The target, a putative acyl-CoA transferase/carnitine dehydratase from Pseudomonadota: MASKTEQILQALHSLLKAIPSATVLRNFALPTRIPADGLIILRDGDPGEPEQSLGGVGGCYYQHAVEIEIIVQHGDAAQRQSQFDDLLMTIASALDADSTLNGLIFGMTYGRPAIQLEHEEGAAPLLGGIIELTLDYETSSPIS

The starting design, a 63-residue minibinder: SNMREIIVGIFQNMAARADDEEFKARVAELLERFQAAETDEEEERVKEELKQALREYFERRRQ

Co-folded model of the target and the binder:
Amino acid sequence: MASKTEQILQALHSLLKAIPSATVLRNFALPTRIPADGLIILRDGDPGEPEQSLGGVGGCYYQHAVEIEIIVQHGDAAQRQSQFDDLLMTIASALDADSTLNGLIFGMTYGRPAIQLEHEEGAAPLLGGIIELTLDYETSSPIS
Amino acid sequence: SNMREIIVGIFQNMAARADDEEFKARVAELLERFQAAETDEEEERVKEELKQALREYFERRRQ
């Protein structure tokens, strides 16, 4: 039986994989070839230090930051930007469809990604961004 | 598994965000068929039609 933190990350990975138009990986190094429909990489991050209530009642609370990395590759700047925006809308739609990961977490919050253009000799430019997604959840112990 | 419900939610959210009446109408029709599908084969066919509707919507947005 996976730990609750691992169950949460598995559920998030599965939610992203339901996105119909992109390749989704978990904790993967950036591949040499970017899929034509775009690439999403979930990076587990670190749950950090738990917070406990005063008086020691209740479980361990986490504000667990994960990263959703988005990469598109296209020679035309307008098409590259449009494809990136399409993926953002799709990710938002997926996160909104199951914001509690079927009740495993209290909720999630996220902001607009930082965007970076990459140039590689002999290849179409890459447009990447990272959405920091904060998962709010409780466990019965620090590692479970 | 709640995978069917997740897929329905994604397309409902996409349609709600869209400013494209053709896409909204097509998604509504396809989701009704998706939820009524009686075989895995029928379900997969409707999923492909949903993906195609999304591709057409994204293509129209890029014009």

The site lay across two helical stretches of the target, around L15 and A18 and from S82 to A97, together with the loops that followed them. From helix 1 of the starting binder, I6, I10 and F11 rested on a largely nonpolar patch that included target L15, A18, P20 and A94. Binder N13, M14 and R17 gathered around target S93, with R17 also forming a salt bridge to target D96. From helix 3, binder K51 lay against target P20, while binder F58, R61 and R62 met target D86. All structures and binding effects here are computed estimates that only experiments could confirm.

In round 1, I10L+F58G was predicted to impair binding severely, and the binder could not be placed with confidence. Binder I10 had sat against target A18, S93 and A94, and binder F58 against target D86. Leucine branches differently from isoleucine, while glycine removes the ring and tends to destabilize a helix, so either mutation could have contributed.

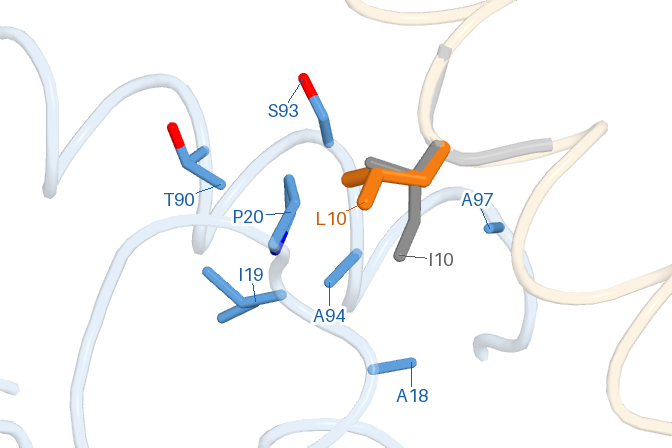
I10L laid onto the earlier pose near target A18, S93 and A94, with the old side chain gray, the new one orange and target residues blue. Throughout, dashed lines are the polar contacts of just the one model drawn; the discussion ignores those that don't recur across predictions.

Round 2, F11W+N13Y+R61F, came out far behind in the prediction, with no reliable bound arrangement. Binder F11 had touched target P20, binder N13 had hydrogen-bonded to the backbone of target S93, and binder R61 had paired with target D86. Crowding by the larger rings and loss of the charge pair were both plausible causes.

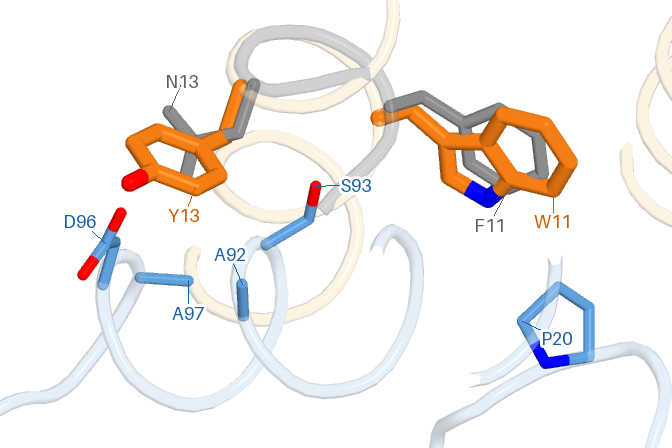
N13Y and F11W laid onto the earlier pose, with target P20, S93 and D96.

With N2H+I6F+F58N in round 3, computed binding went down sharply and the docking was again uncertain. Binder N2 had only grazed target D98 and N102, whereas binder I6 and F58 had rested on target L15 and D86, respectively. The latter mutations therefore seemed likelier to matter, though neither was isolated.

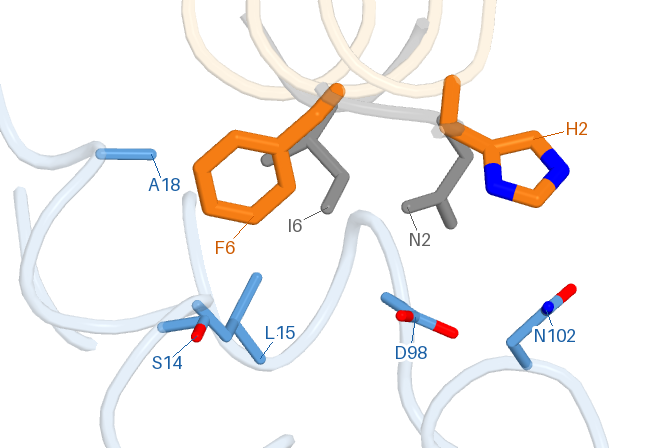
I6F and N2H on the earlier pose, beside target L15, D98 and N102.

Round 4, N13H+K51M, was predicted to improve binding and replaced the starting design as the incumbent. Binder H13 gave up the asparagine's backbone hydrogen bond and lay against target D96 and A97, while binder M51 reached target S21 as well as P20. Elsewhere, binder M3 gained contact with target K17 and A18, and binder I6 with target S14. Binder I10 lost target A18, however, and binder R17 lost its bonds to target S93 and D96. The new packing may have outweighed these losses, but the gain could not be assigned to either mutation.

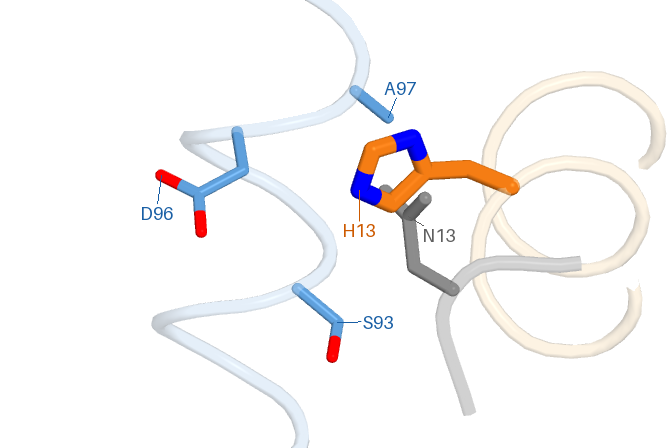
N13H with target S93, D96 and A97.

In round 5, I6R+I7A+R61K made predicted affinity fall steeply, leaving no trustworthy model of the complex. Binder I6 had covered target S14, L15 and A18, and binder I7 had also met A18, while binder R61 by then only brushed target M89. Putting a charge on that mostly nonpolar patch while shrinking its neighbor probably spoiled the fit.

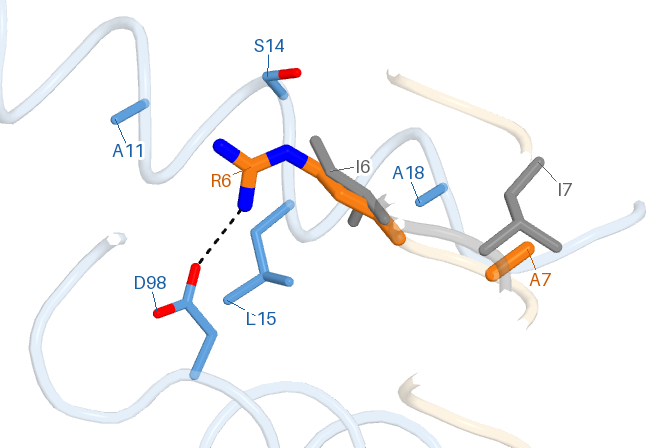
I6R and I7A facing target S14, L15 and A18.

Round 6 tried I6L alone, which came out ahead in the prediction and was carried forward. Binder L6 kept target S14 and L15 but no longer reached A18. Binder I10 regained target A18, and binder H13 picked up target S93. Leucine has the same size as isoleucine but branches farther from the backbone and suits helices better, which may have let helix 1 settle more snugly.

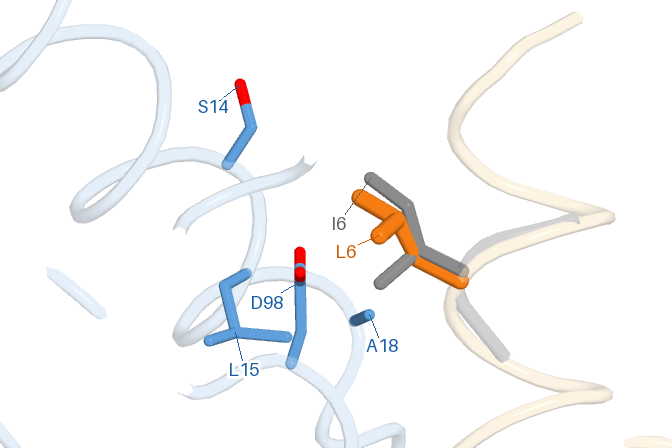
I6L next to target S14, L15 and A18.

M14L+E32D, in round 7, was predicted to impair binding. Binder L14 touched target S93 just as methionine had, and position 32, on binder helix 2, had no lasting contact with the target in either form. The contacts did not explain the decline.

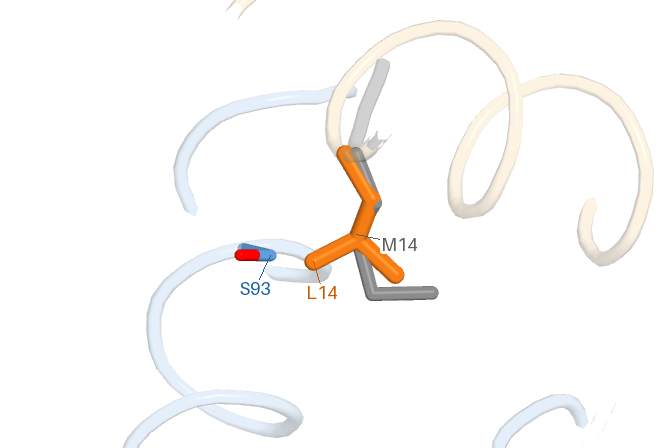
M14L beside target S93.

For L6F+F11L in round 8, computed binding went far down, and no dependable placement emerged. Binder L6 had fitted against target S14 and L15, and binder F11 against target P20. Both positions stayed hydrophobic, which suggested that shape mattered as well as nonpolar character at one or both.

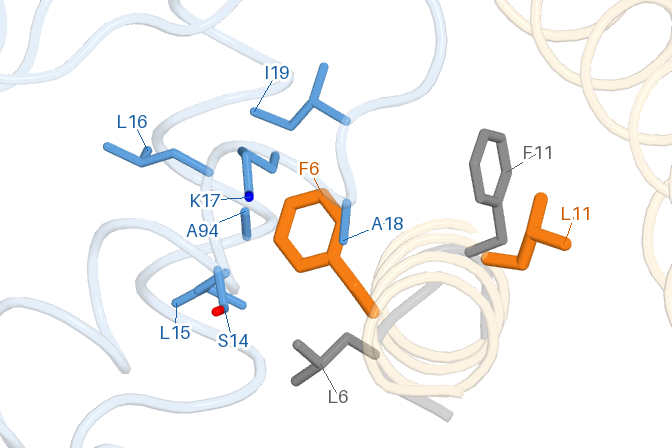
L6F and F11L laid onto the earlier pose, near target S14, L15, A18 and I19.

Round 9, M51Y, came out far behind the incumbent in the prediction. Binder Y51 still met target P20 but lacked methionine's contact with target S21. A broad, rigid ring may have fitted beside this loop less readily than a slender, flexible chain, although the contact change was small for so large a drop.

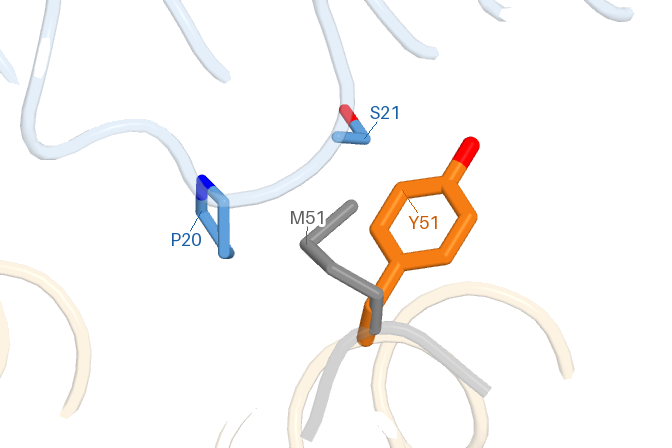
M51Y at target P20 and S21.

With I10R+F58L in round 10, predicted affinity fell heavily, and the binder's position became uncertain. Binder I10 had nestled among target L15, A18 and A94, where burying a charged side chain would likely be costly. Binder F58, lying on target D86 and M89, changed too, so the arginine was not necessarily the cause.

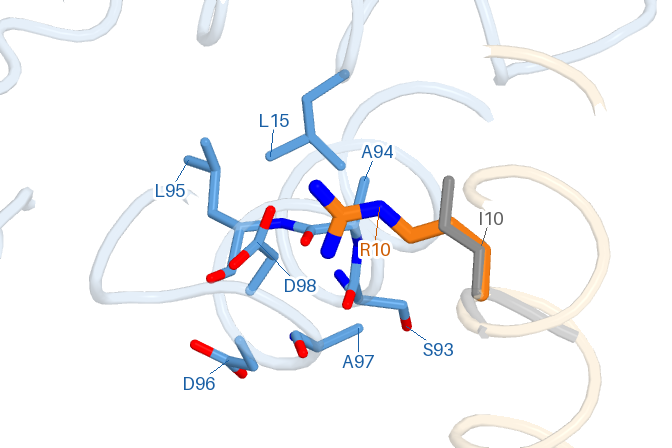
I10R on the earlier pose, among target L15, S93, A94 and A97.

Round 11 isolated F58L, which by itself was predicted to impair binding greatly. Binder L58 still touched target D86 and M89. Binder L54 gained contact with target T90 and binder R62 a salt bridge to target D85, while binder H13 lost target S93. These shifts did not readily account for the result; perhaps the flat phenyl ring covered the target helix in a way leucine could not.

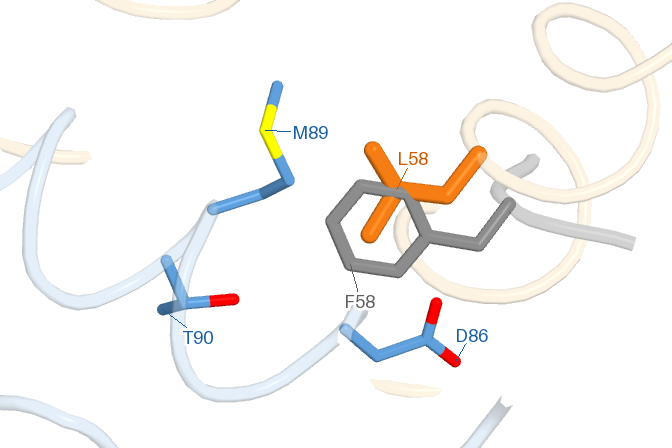
F58L against target D86, M89 and T90.

In round 12, F11V sent computed binding sharply down. Binder F11 had pressed against target P20, which the shorter valine scarcely reached. Aromatic rings often stack favorably on proline, and losing that pairing was the likely cost.

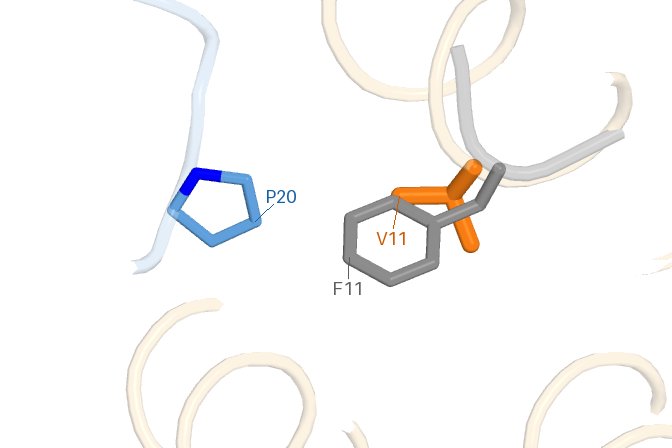
F11V opposite target P20.

F58R, in round 13, also finished far behind in the prediction, without a convincing bound model. Arginine could in principle have paired with target D86, but binder F58 had also covered the nonpolar target M89. Together with F58L, this pointed to a need for the ring's shape and hydrophobic surface.

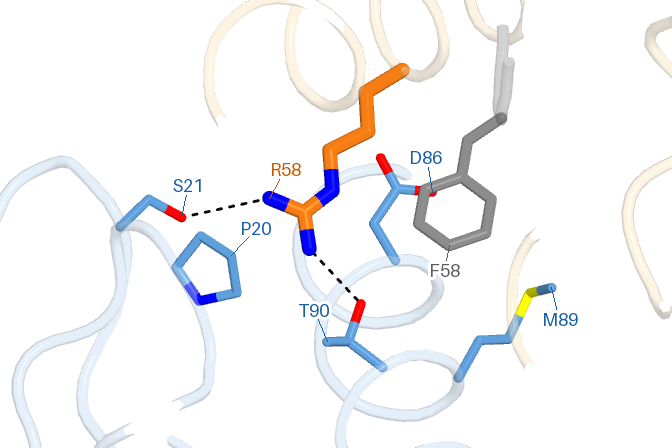
F58R with target D86, M89 and T90.

Round 14 combined L6Y+I10V, and predicted affinity fell a long way, with the complex poorly defined. Tyrosine brought a bulky, polar-tipped ring to where binder L6 had met target S14 and L15. Valine shortened binder I10, which had spanned target L15, A18 and A94. Overfilling one spot, underfilling the other, or both could have been responsible.

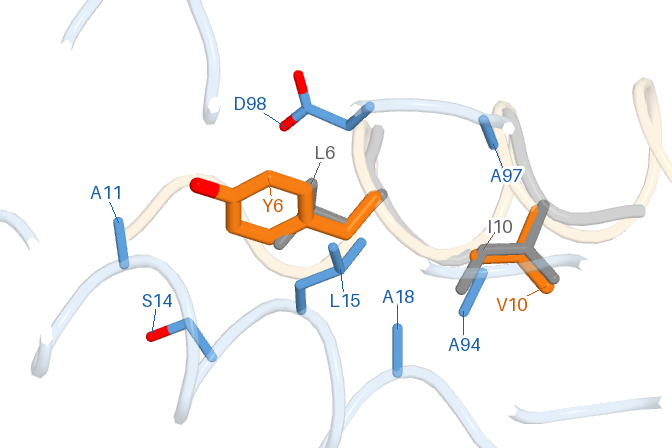
L6Y and I10V near target S14, L15, A18 and A94.

In round 15, M3D+M51R+R62N was predicted to impair binding severely and gave no reliable placement. Binder M3 had lain along target K17 and A18, and binder M51 along target P20 and S21; both became charged. Binder R62 had touched target S82 and formed a salt bridge with target D86, which neutral asparagine could not reproduce. The separate effects remained unknown.

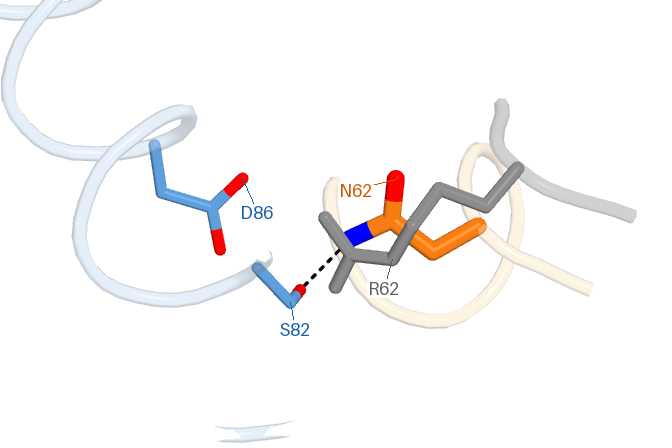
R62N beside target S82 and D86.

With N2R+R17K in round 16, predicted affinity rose, and both mutations joined the incumbent. Neither binder position had been making a stable contact. Binder R2 now formed a salt bridge with target D98 and leaned on target N102, while binder K17 just skimmed target D96. A long, positive side chain reaching the acidic loop residue seemed the likelier source of the gain, but N2R was not tested alone.

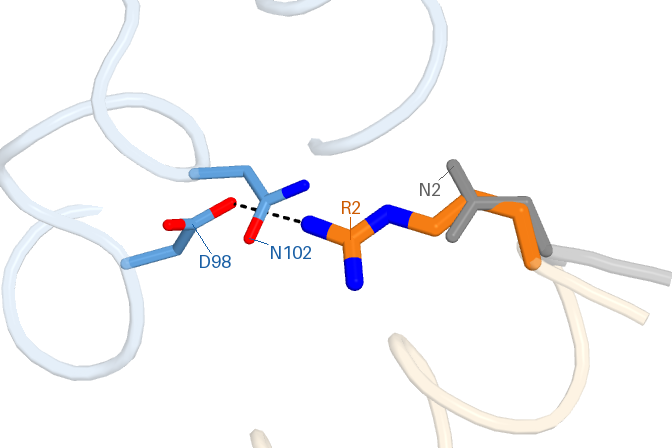
N2R with target D98 and N102.

For F11G+F58M in round 17, computed binding went far down, and no dependable complex emerged. The pair removed the rings of binder F11, on target P20, and binder F58, on target D86 and M89. Single mutations at each position had already been costly, so either loss could have been responsible, and glycine may also have loosened binder helix 1.

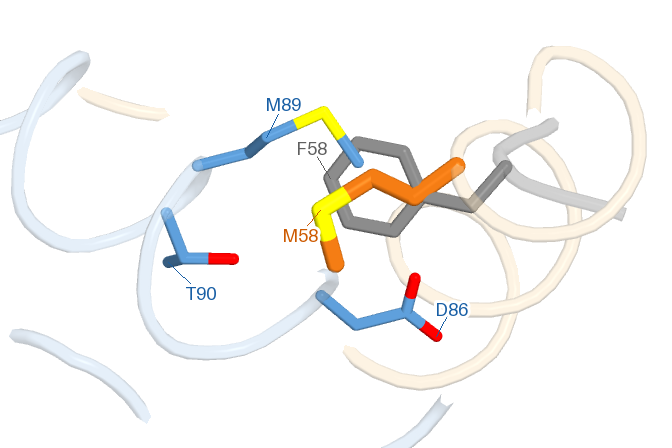
F58M laid onto the earlier pose, with target D86, M89 and T90.

Round 18, Q12E+H13E+M51K, came out ahead in the prediction and became the incumbent. Binder position 12 made no lasting contact with the target, and binder K51, the starting residue restored, kept the contact with target P20. Binder E13 lay against target S93, D96 and A97 as histidine had, despite bringing its negative charge close to D96. Binder I10, R61 and R62 gained contact with target I19, M89 and S82, respectively, while binder L6 lost target A18 and binder M14 lost target S93. Binder K17, salt-bridged to target D96 in this model, may have softened the repulsion, but the contacts did not show which mutation helped.

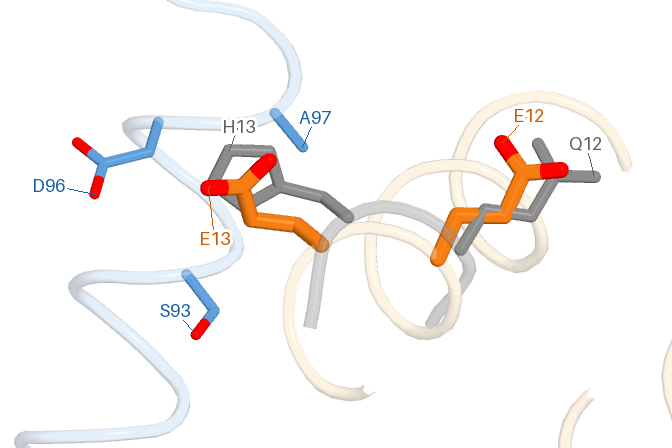
H13E and Q12E, with target S93, D96 and A97.

The best design overall came from round 18 and stood far ahead of the start in the prediction. It carried N2R+I6L+Q12E+N13E+R17K: SRMRELIVGIFEEMAAKADDEEFKARVAELLERFQAAETDEEEERVKEELKQALREYFERRRQ

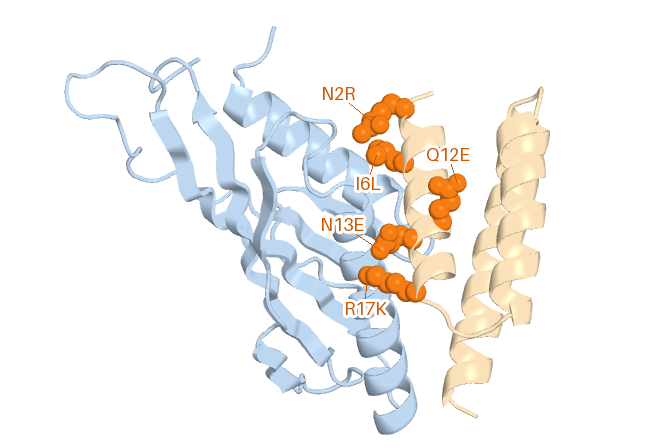
The final complex, with the target pale blue, the binder pale orange and the side chains that differ from the start as orange spheres.

The predictions favored a binder with aliphatic side chains on the target's nonpolar patch: leucine at position 6 against target S14 and L15, and isoleucine at 10 among target L15, A18, I19 and A94, supported by binder M3 and I7. They also favored phenylalanine at binder position 11, on target P20, and at 58, on target D86 and M89; single mutations at either were very costly. Around this core, the best design placed positive side chains opposite the target's acids, with binder R2 at target D98, binder K17 at target D96 and binder R62 at target D86.

In the predictions, binder position 13 accommodated asparagine, histidine or glutamate, and 51 accommodated flexible lysine or methionine. The clearest things to avoid were losing either phenylalanine, placing tyrosine at 51 and, on the evidence of combined mutations only, putting aromatic or charged residues at 6 or replacing I10.